Scientist: The surface to be covered on the bacterial protein CalR8 runs from a helix and the loop before it across to a pair of strands and their connecting turn. It mixes hydrophobic side chains with several arginines. Our binder is a nanobody, and numbering is sequential along each chain.

Target: MHIDAFQTLADPTRRRIVETLRRGERQVGDIVEEAGVHQSGVSRHLRILHESGFVSVRPDGQRRLYSLKPEPFQELDAWLSPYRKLWEERLDRFGAALEQRQKQKNKK

Starting binder: QVQLQQSGGGLVQAGGSLRLSCAASGRTDDIFAMGWFRQAPGKEREFVGGIHWLDSDTTYADSVRGRFTISRDDAKATVYLQMNSLKPEDTAVYYCATDLYDSASFRPSAFDIWGQGTQVTVSS

Modelled complex:
Amino acid sequence: MHIDAFQTLADPTRRRIVETLRRGERQVGDIVEEAGVHQSGVSRHLRILHESGFVSVRPDGQRRLYSLKPEPFQELDAWLSPYRKLWEERLDRFGAALEQRQKQKNKK
Amino acid sequence: QVQLQQSGGGLVQAGGSLRLSCAASGRTDDIFAMGWFRQAPGKEREFVGGIHWLDSDTTYADSVRGRFTISRDDAKATVYLQMNSLKPEDTAVYYCATDLYDSASFRPSAFDIWGQGTQVTVSS
Repeated sequence: MHIDAFQTLADPTRRRIVETLRRGERQVGDIVEEAGVHQSGVSRHLRILHESGFVSVRPDGQRRLYSLKPEPFQELDAWLSPYRKLWEERLDRFGAALEQRQKQKNKK
Repeated sequence: QVQLQQSGGGLVQAGGSLRLSCAASGRTDDIFAMGWFRQAPGKEREFVGGIHWLDSDTTYADSVRGRFTISRDDAKATVYLQMNSLKPEDTAVYYCATDLYDSASFRPSAFDIWGQGTQVTVSS
């Protein structure tokens, strides 16, 4: 699975497509309508999303049904986790410092 | 804003082989599918085979299944029709076409841009 999730999602059209697919499996006509994206270039965006592992395609006769794959989102979550922990630690230290300042003010 | 340029074709003996090419240029980002069609004199244009762009899934008319193969060059918006075990009944003008709107159909009316046509003649 690719660590290039940020590059793939940098494009606002691809983000809209991904958000639409959160609601379930869709064909292209539904994606264009529901995501409010321009018909031009949708084929290319779906190909990029498919090649990057964000989207899977299921044949249904001549239709192609697109859905999200969980793996790149799991990788993004893993990438964010240390940063969340860092800020949680900073917020805890800030909270402790505020409590200490408050206690000192109250003794006056 | 997509243009299709066909090449290949010609005269071949029954049992022989030919390879047709269809190169797309311009706004090729819009392609959802490409199809091959043929039209014999006095007959309607009929579906031969097609390829979906994203997953390269192919579909063939019953009359050519097992004899014709569609492939594509991923780096160039180019599709090939490999025609093997040719029969006189395969004689026709062959057209490539592209579906720019995801019609989910291989009927001729579902295709937006057409190539110029290539004559294939299979002699007995």

Colleague: All the structures and binding changes here are computed predictions, unconfirmed by measurement. Each trial is compared with the template, the best design so far.

Scientist: Say we engineer L54T into the binder's CDR2. Gain, loss, or no real change in binding?

Colleague: A predicted loss. Threonine is smaller and more polar than leucine, but neither the starting binder nor this variant is placed reliably on the target, so contacts can't explain it.

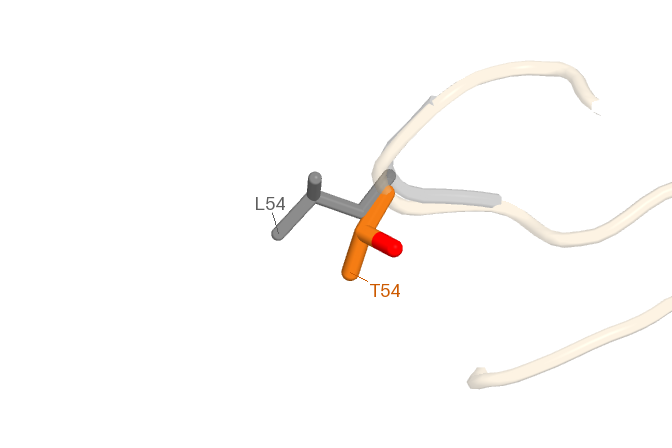
L54T, with the old side chain gray and the new one orange; target residues, blue in these close-ups, are too distant to appear here. Here and below, any dashes link polar atoms that lie close in one sampled model; the description keeps to bonds found in a majority of the models.

Scientist: Is binding impaired by D55Q/D102M?

Colleague: Yes, it's predicted to be. The pair removes negative charges from CDR2 and CDR3. Again there is no dependable pose to interpret, and the starting binder remains the template.

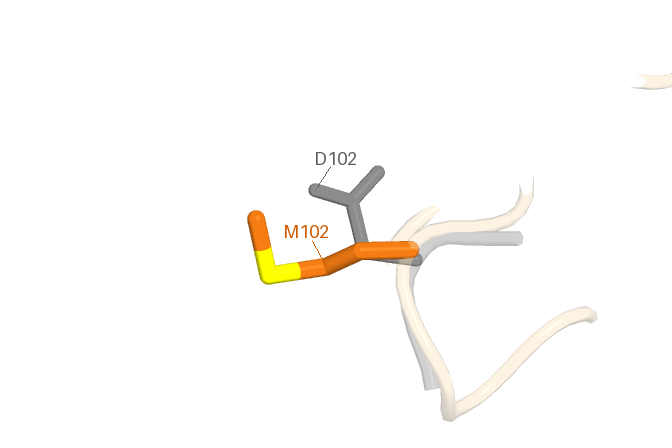
D102M, with no target residue near enough to draw.

Scientist: Give me a call on Y101D: keep, cut, or indifferent?

Colleague: Keep; predicted binding improves greatly, and this becomes the template. The binder now has a well-defined pose. Yet D101, in CDR3, only grazes target Q39, so its contacts hardly explain the gain. Shedding a bulky ring, or adding negative charge near an arginine-rich surface, may help the loop settle.

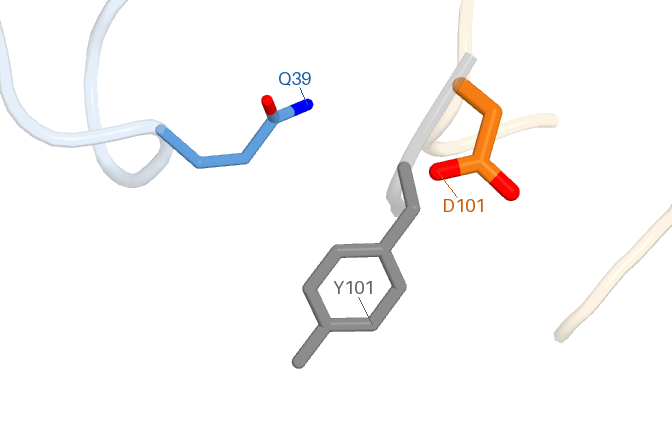
Y101D beside target Q39.

Scientist: True or false: D30Q/S105R would cost the binder some of its binding.

Colleague: True, a large predicted loss, and the pose becomes uncertain. In the template, CDR1's D30 hydrogen-bonds to target S40 and the backbone of G41, while CDR3's S105 just brushes target Q62. Glutamine may weaken those bonds, or arginine may be unwelcome near the target's positive charges.

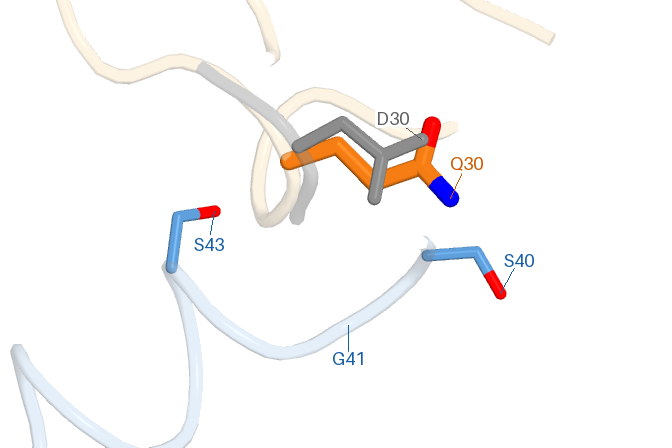
D30Q with target S40, G41 and S43.

Scientist: Suppose we put in H52Q/L54D. Gain, loss, or no real change?

Colleague: A large computed loss, with no reliable placement. In the template's CDR2, H52 rests against target V57 and R64, and L54 against target L46, R47 and Y66. Burying aspartate's charge in that partly hydrophobic patch could be costly, though losing the histidine ring may matter too.

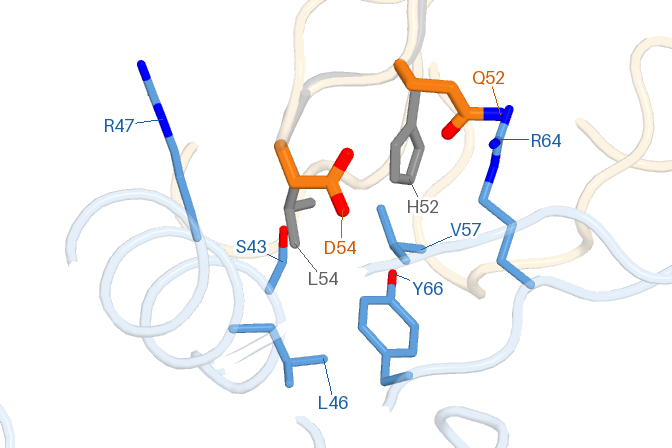
H52Q/L54D overlaid on the template's pose, with target L46, R47, V57, R64 and Y66.

Scientist: Does F32T/D102I impair binding?

Colleague: Yes, severely in the prediction, and the pose is unresolved. Binder F32, in CDR1, lies against target V28, V42, S43 and L46. Binder D102 contacts target V28, forms a salt bridge with R64 and hydrogen-bonds to Y66. Threonine offers much less hydrophobic surface than phenylalanine, and isoleucine can make neither polar bond, so either edit could be responsible.

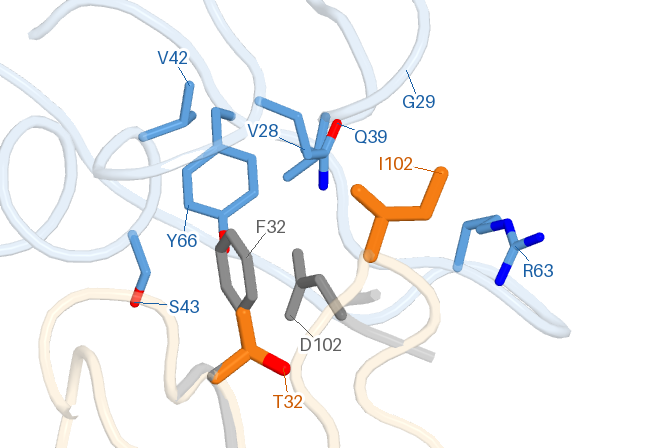
F32T/D102I overlaid on the template's pose, with target V28, V42, S43 and Y66.

Scientist: Your call on H52N/D101E: keep, cut, or indifferent?

Colleague: Cut; modelled binding worsens sharply and the placement becomes doubtful. Both edits look mild, but asparagine may not replace the ring lying against target V57 and R64. Glutamate keeps the charge near target Q39 while extending its reach. Their effects can't be separated here.

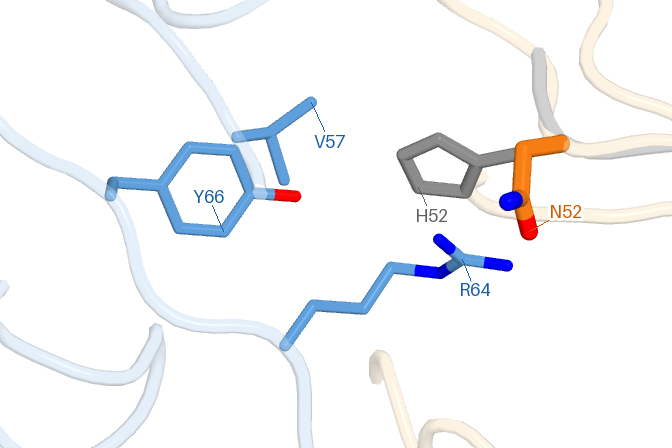
H52N overlaid on the template's pose, with target V57, R64 and Y66.

Scientist: True or false: D30H/H52E would cost some binding.

Colleague: True, much of the predicted binding goes, along with the defined pose. Binder D30 sits at the start of a target helix, where exposed backbone amides typically suit a carboxylate, and histidine may serve poorly there. Glutamate at binder position 52 might seem a partner for target R64, but any attraction fails to rescue the pair.

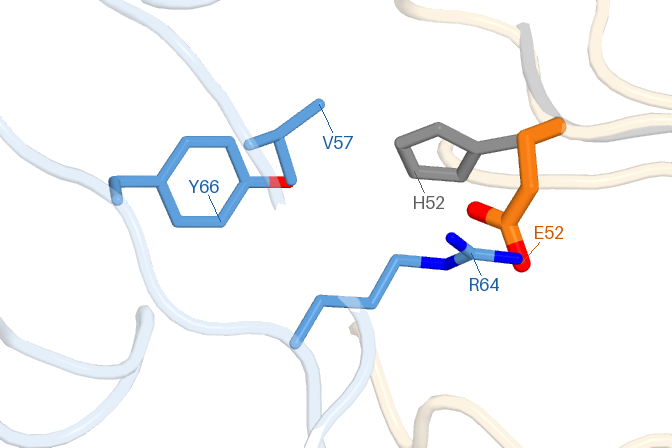
H52E overlaid on the template's pose, with target V57, R64 and Y66.

Scientist: Say we introduce D55L/D102S. Gain, loss, or no real change?

Colleague: A heavy predicted loss, with no settled pose. Binder D55 only skims target H50 and V57 in this template. The clearer suspect is binder position 102, since neutral serine can't keep the salt bridge to target R64, but the leucine could contribute.

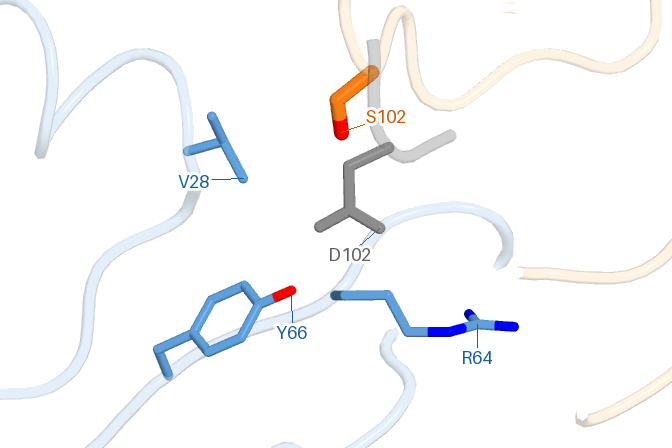
D102S with target V28, R64 and Y66.

Scientist: Is binding impaired by I31T?

Colleague: Yes, it's predicted to fall steeply, leaving the pose uncertain. This CDR1 residue hydrogen-bonds to target S43 through its backbone, which threonine could also do, so the contact doesn't explain the result. Isoleucine may help shape the loop that presents that backbone.

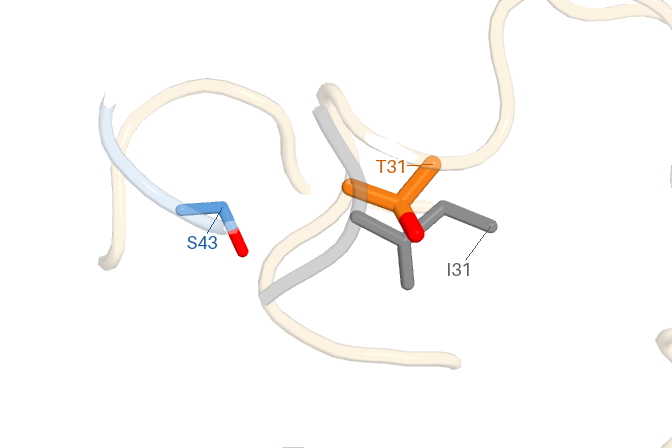
I31T beside target S43.

Scientist: Keep, cut, or indifferent on H52D/D102F?

Colleague: Cut; computed binding is far worse, with no trustworthy placement. Phenylalanine could in principle lie against target V28 and Y66, but it gives up binder D102's salt bridge and hydrogen bond. Meanwhile, aspartate removes the binder's ring beside target V57. Disturbing both neighbours of target R64 plausibly explains the loss.

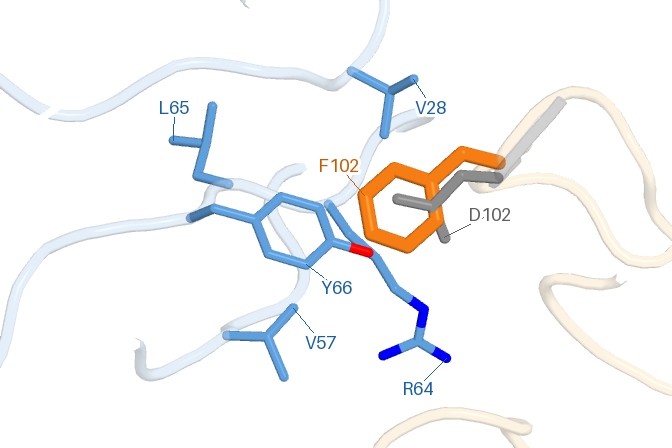
D102F overlaid on the template's pose, with target V28, V57, R64 and Y66.

Scientist: True or false: L100Y/D101E would weaken the binder's hold.

Colleague: True, the predicted hold is far weaker and the pose unclear. Both CDR3 residues make only glancing contact with target Q39, so there is little direct interaction to lose. Both replacements are larger, and perhaps this stretch of the loop has little room.

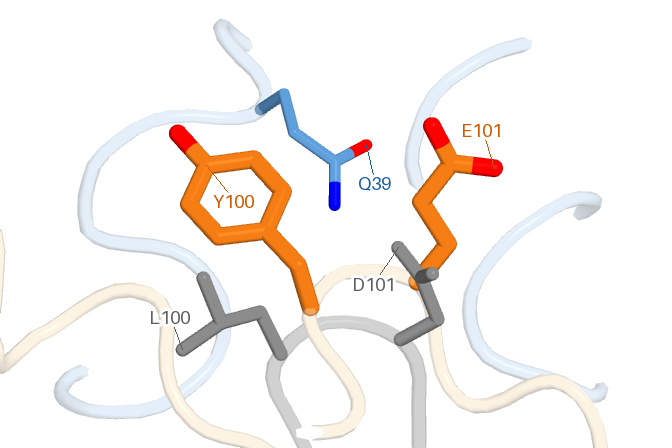
L100Y/D101E beside target Q39.

Scientist: Say we make F32N alone. Gain, loss, or no real change?

Colleague: A large predicted loss, and the binder has no clear position. This isolates binder F32. Its ring covers target V28, V42 and L46, and a small polar amide is probably a poor match for those hydrophobic side chains.

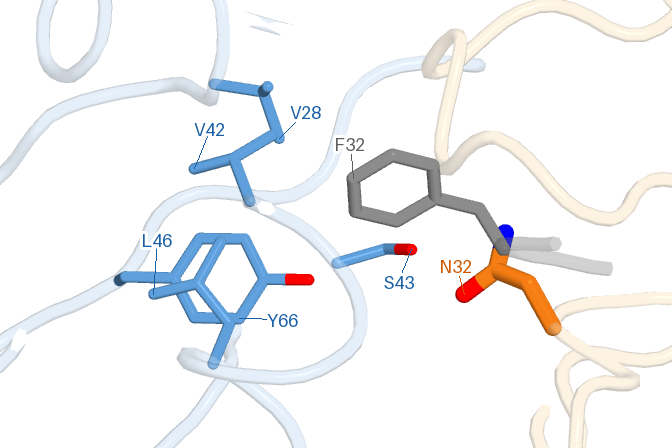
F32N with target V28, V42, S43, L46 and Y66.

Scientist: Does binding suffer with D30Y?

Colleague: Yes, badly in the model, which no longer settles on a pose. Binder D30's hydrogen bonds to target S40 and G41 probably depend on a short, charged acceptor. Tyrosine can hydrogen-bond too, but its hydroxyl sits at the far end of a bulky ring.

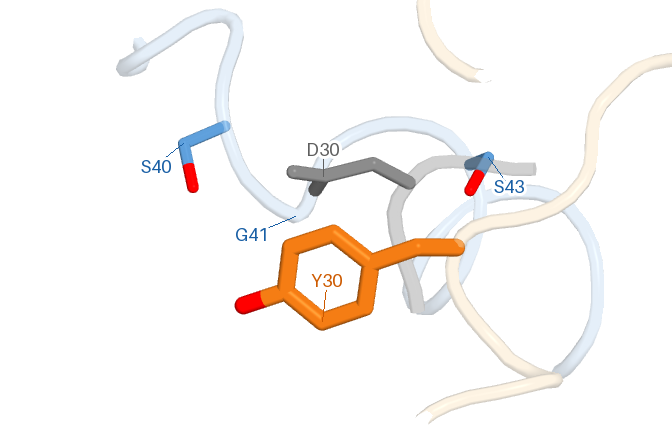
D30Y with target S40, G41 and S43.

Scientist: Give me a call on F32L/D55S: keep, cut, or indifferent?

Colleague: Cut; expected binding drops greatly and the pose is unreliable. Leucine stays hydrophobic but may not fill the space against target V28, V42 and L46 as the ring does. Serine also removes the binder's charge near target H50 and V57, so leucine can't take the blame alone.

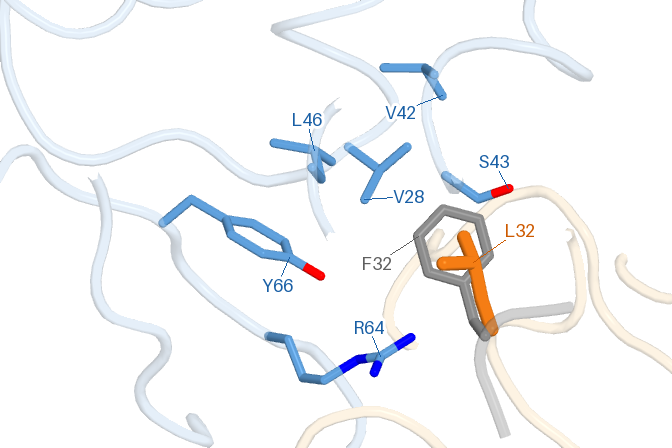
F32L with target V28, V42, S43 and L46.

Scientist: True or false: W53F/S103Y would cost the binder some binding.

Colleague: False; it gains predicted binding, and both edits join Y101D in the template. In CDR2, F53 grazes target R47 just as tryptophan does. In CDR3, serine scarcely reaches target Q62 and R63, whereas Y103 lies against both and hydrogen-bonds to R63. Binder D55 also gains a salt bridge with target R64. A ring suits those long side chains on the target's turn, which may explain the gain, though neither edit is tested alone.

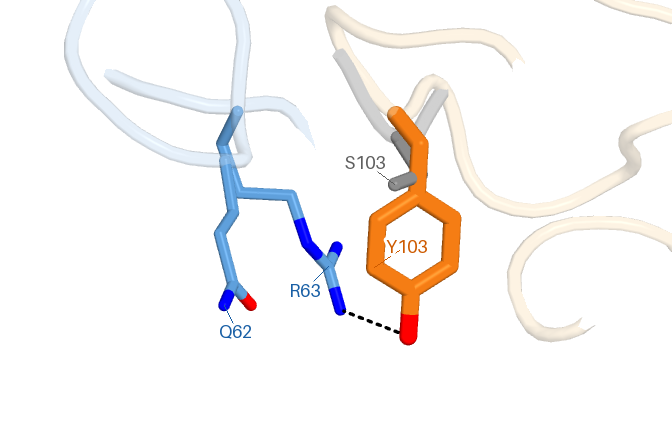
S103Y with target Q62 and R63.

Scientist: Say we engineer L54T into this template. Gain, loss, or no real change?

Colleague: A predicted gain, and it's carried forward. Leucine contacts target L46, R47, H50, V57 and Y66. Threonine sits against target S43, L46 and Y66 and hydrogen-bonds to R64 and Y66. Binder D55 now settles against target H50 and V57, although binder D29 loses a backbone hydrogen bond with target R44. The same edit hurts the starting binder, so its hydroxyl probably pays off only once the rest of the interface holds it near partners.

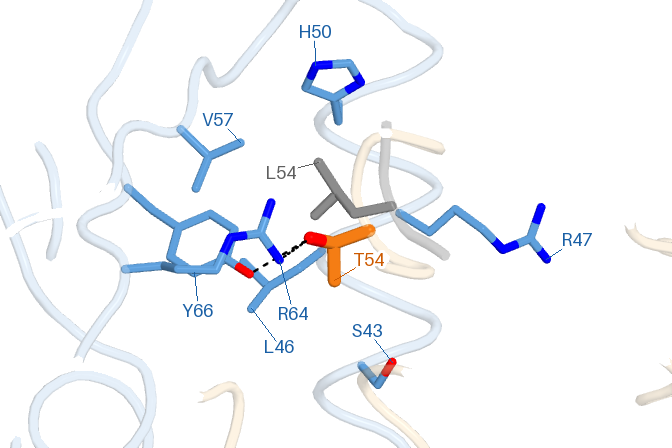
L54T with target S43, L46, R47, H50, V57, R64 and Y66.

Scientist: Is binding impaired by M34V/S105G?

Colleague: Yes, predicted binding is worse, so the template stays. Neither position, in CDR1 and CDR3 respectively, touches the target steadily before or after. Binder D29 regains its backbone bond with target R44, but binder T54 loses its packing with target S43, and binder Y103 with target Q62. A smaller side chain beneath CDR1, or a more flexible CDR3, might shift the loops.

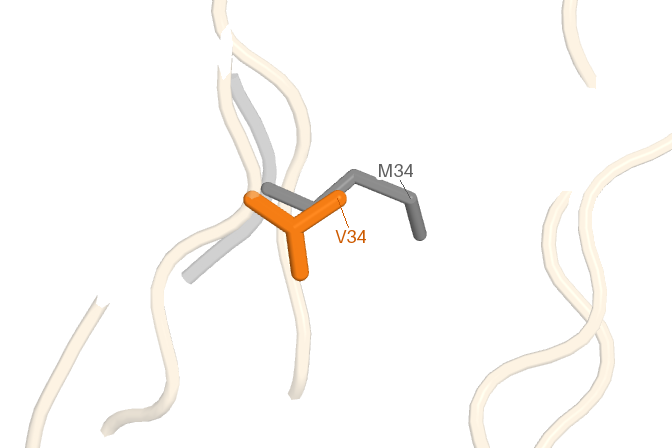
M34V, with no target residue near enough to draw.

Scientist: And D55Q: keep, cut, or indifferent?

Colleague: Cut; modelled binding is far worse, and the pose becomes uncertain. Binder D55 lies against target H50 and V57 and pairs with R64. Glutamine is longer and neutral, so the loss suggests that the charge, the compact fit, or both matter here.

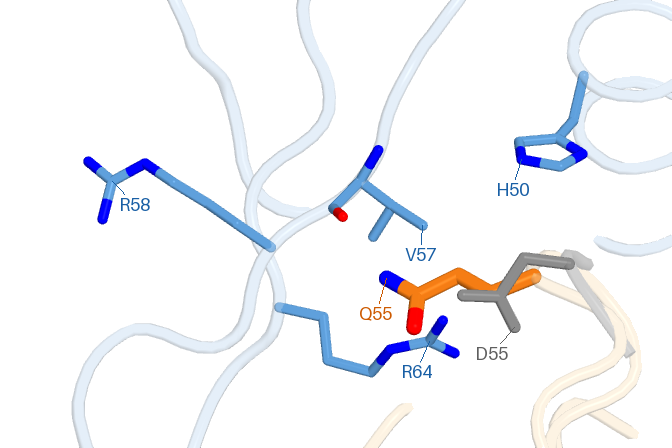
D55Q overlaid on the template's pose, with target H50, V57, R58 and R64.

Scientist: Which design comes out best overall?

Colleague: The one carrying W53F/L54T/Y101D/S103Y, with a well-defined modelled interface and far better predicted binding than the start.

Its sequence: QVQLQQSGGGLVQAGGSLRLSCAASGRTDDIFAMGWFRQAPGKEREFVGGIHFTDSDTTYADSVRGRFTISRDDAKATVYLQMNSLKPEDTAVYYCATDLDDYASFRPSAFDIWGQGTQVTVSS

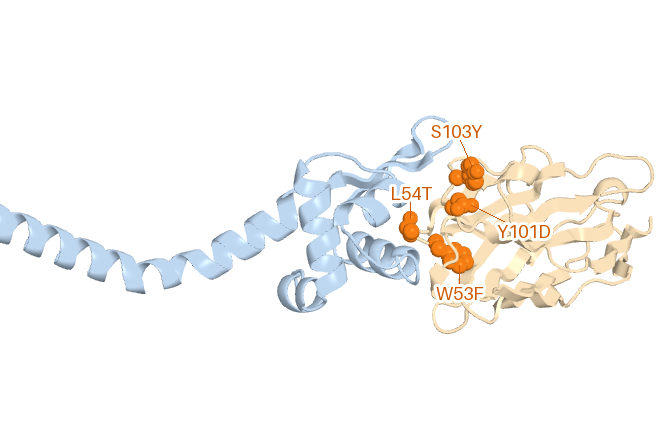
The whole final complex, with the target pale blue, the binder pale orange and side chains that differ from the start as orange spheres.

Scientist: So what does this target want from a binder?

Colleague: The predictions favor surrounding target R64 and Y66 with compact polar partners: aspartates at binder positions 55 and 102 for salt bridges, histidine at 52, and threonine at 54 once the pose is established. In CDR1 they favor aspartate at 30 for the backbone of target G41, isoleucine at 31, and phenylalanine at 32 over target V28 and V42.

In CDR3 they prefer aspartate to tyrosine at 101, which in the final design makes a backbone hydrogen bond to target R63. Binder Y103, favored together with F53, covers target Q62 and R63, and binder A104 adds packing and a backbone bond along the same turn.

They argue against neutralizing those aspartates, shrinking binder F32 or enlarging positions 100 and 101 together, though the evidence at 52, 100 and 102 comes only from paired edits. Also avoid assuming that a side chain with few contacts is free to change: binder positions 31 and 101 both strongly affect predicted binding.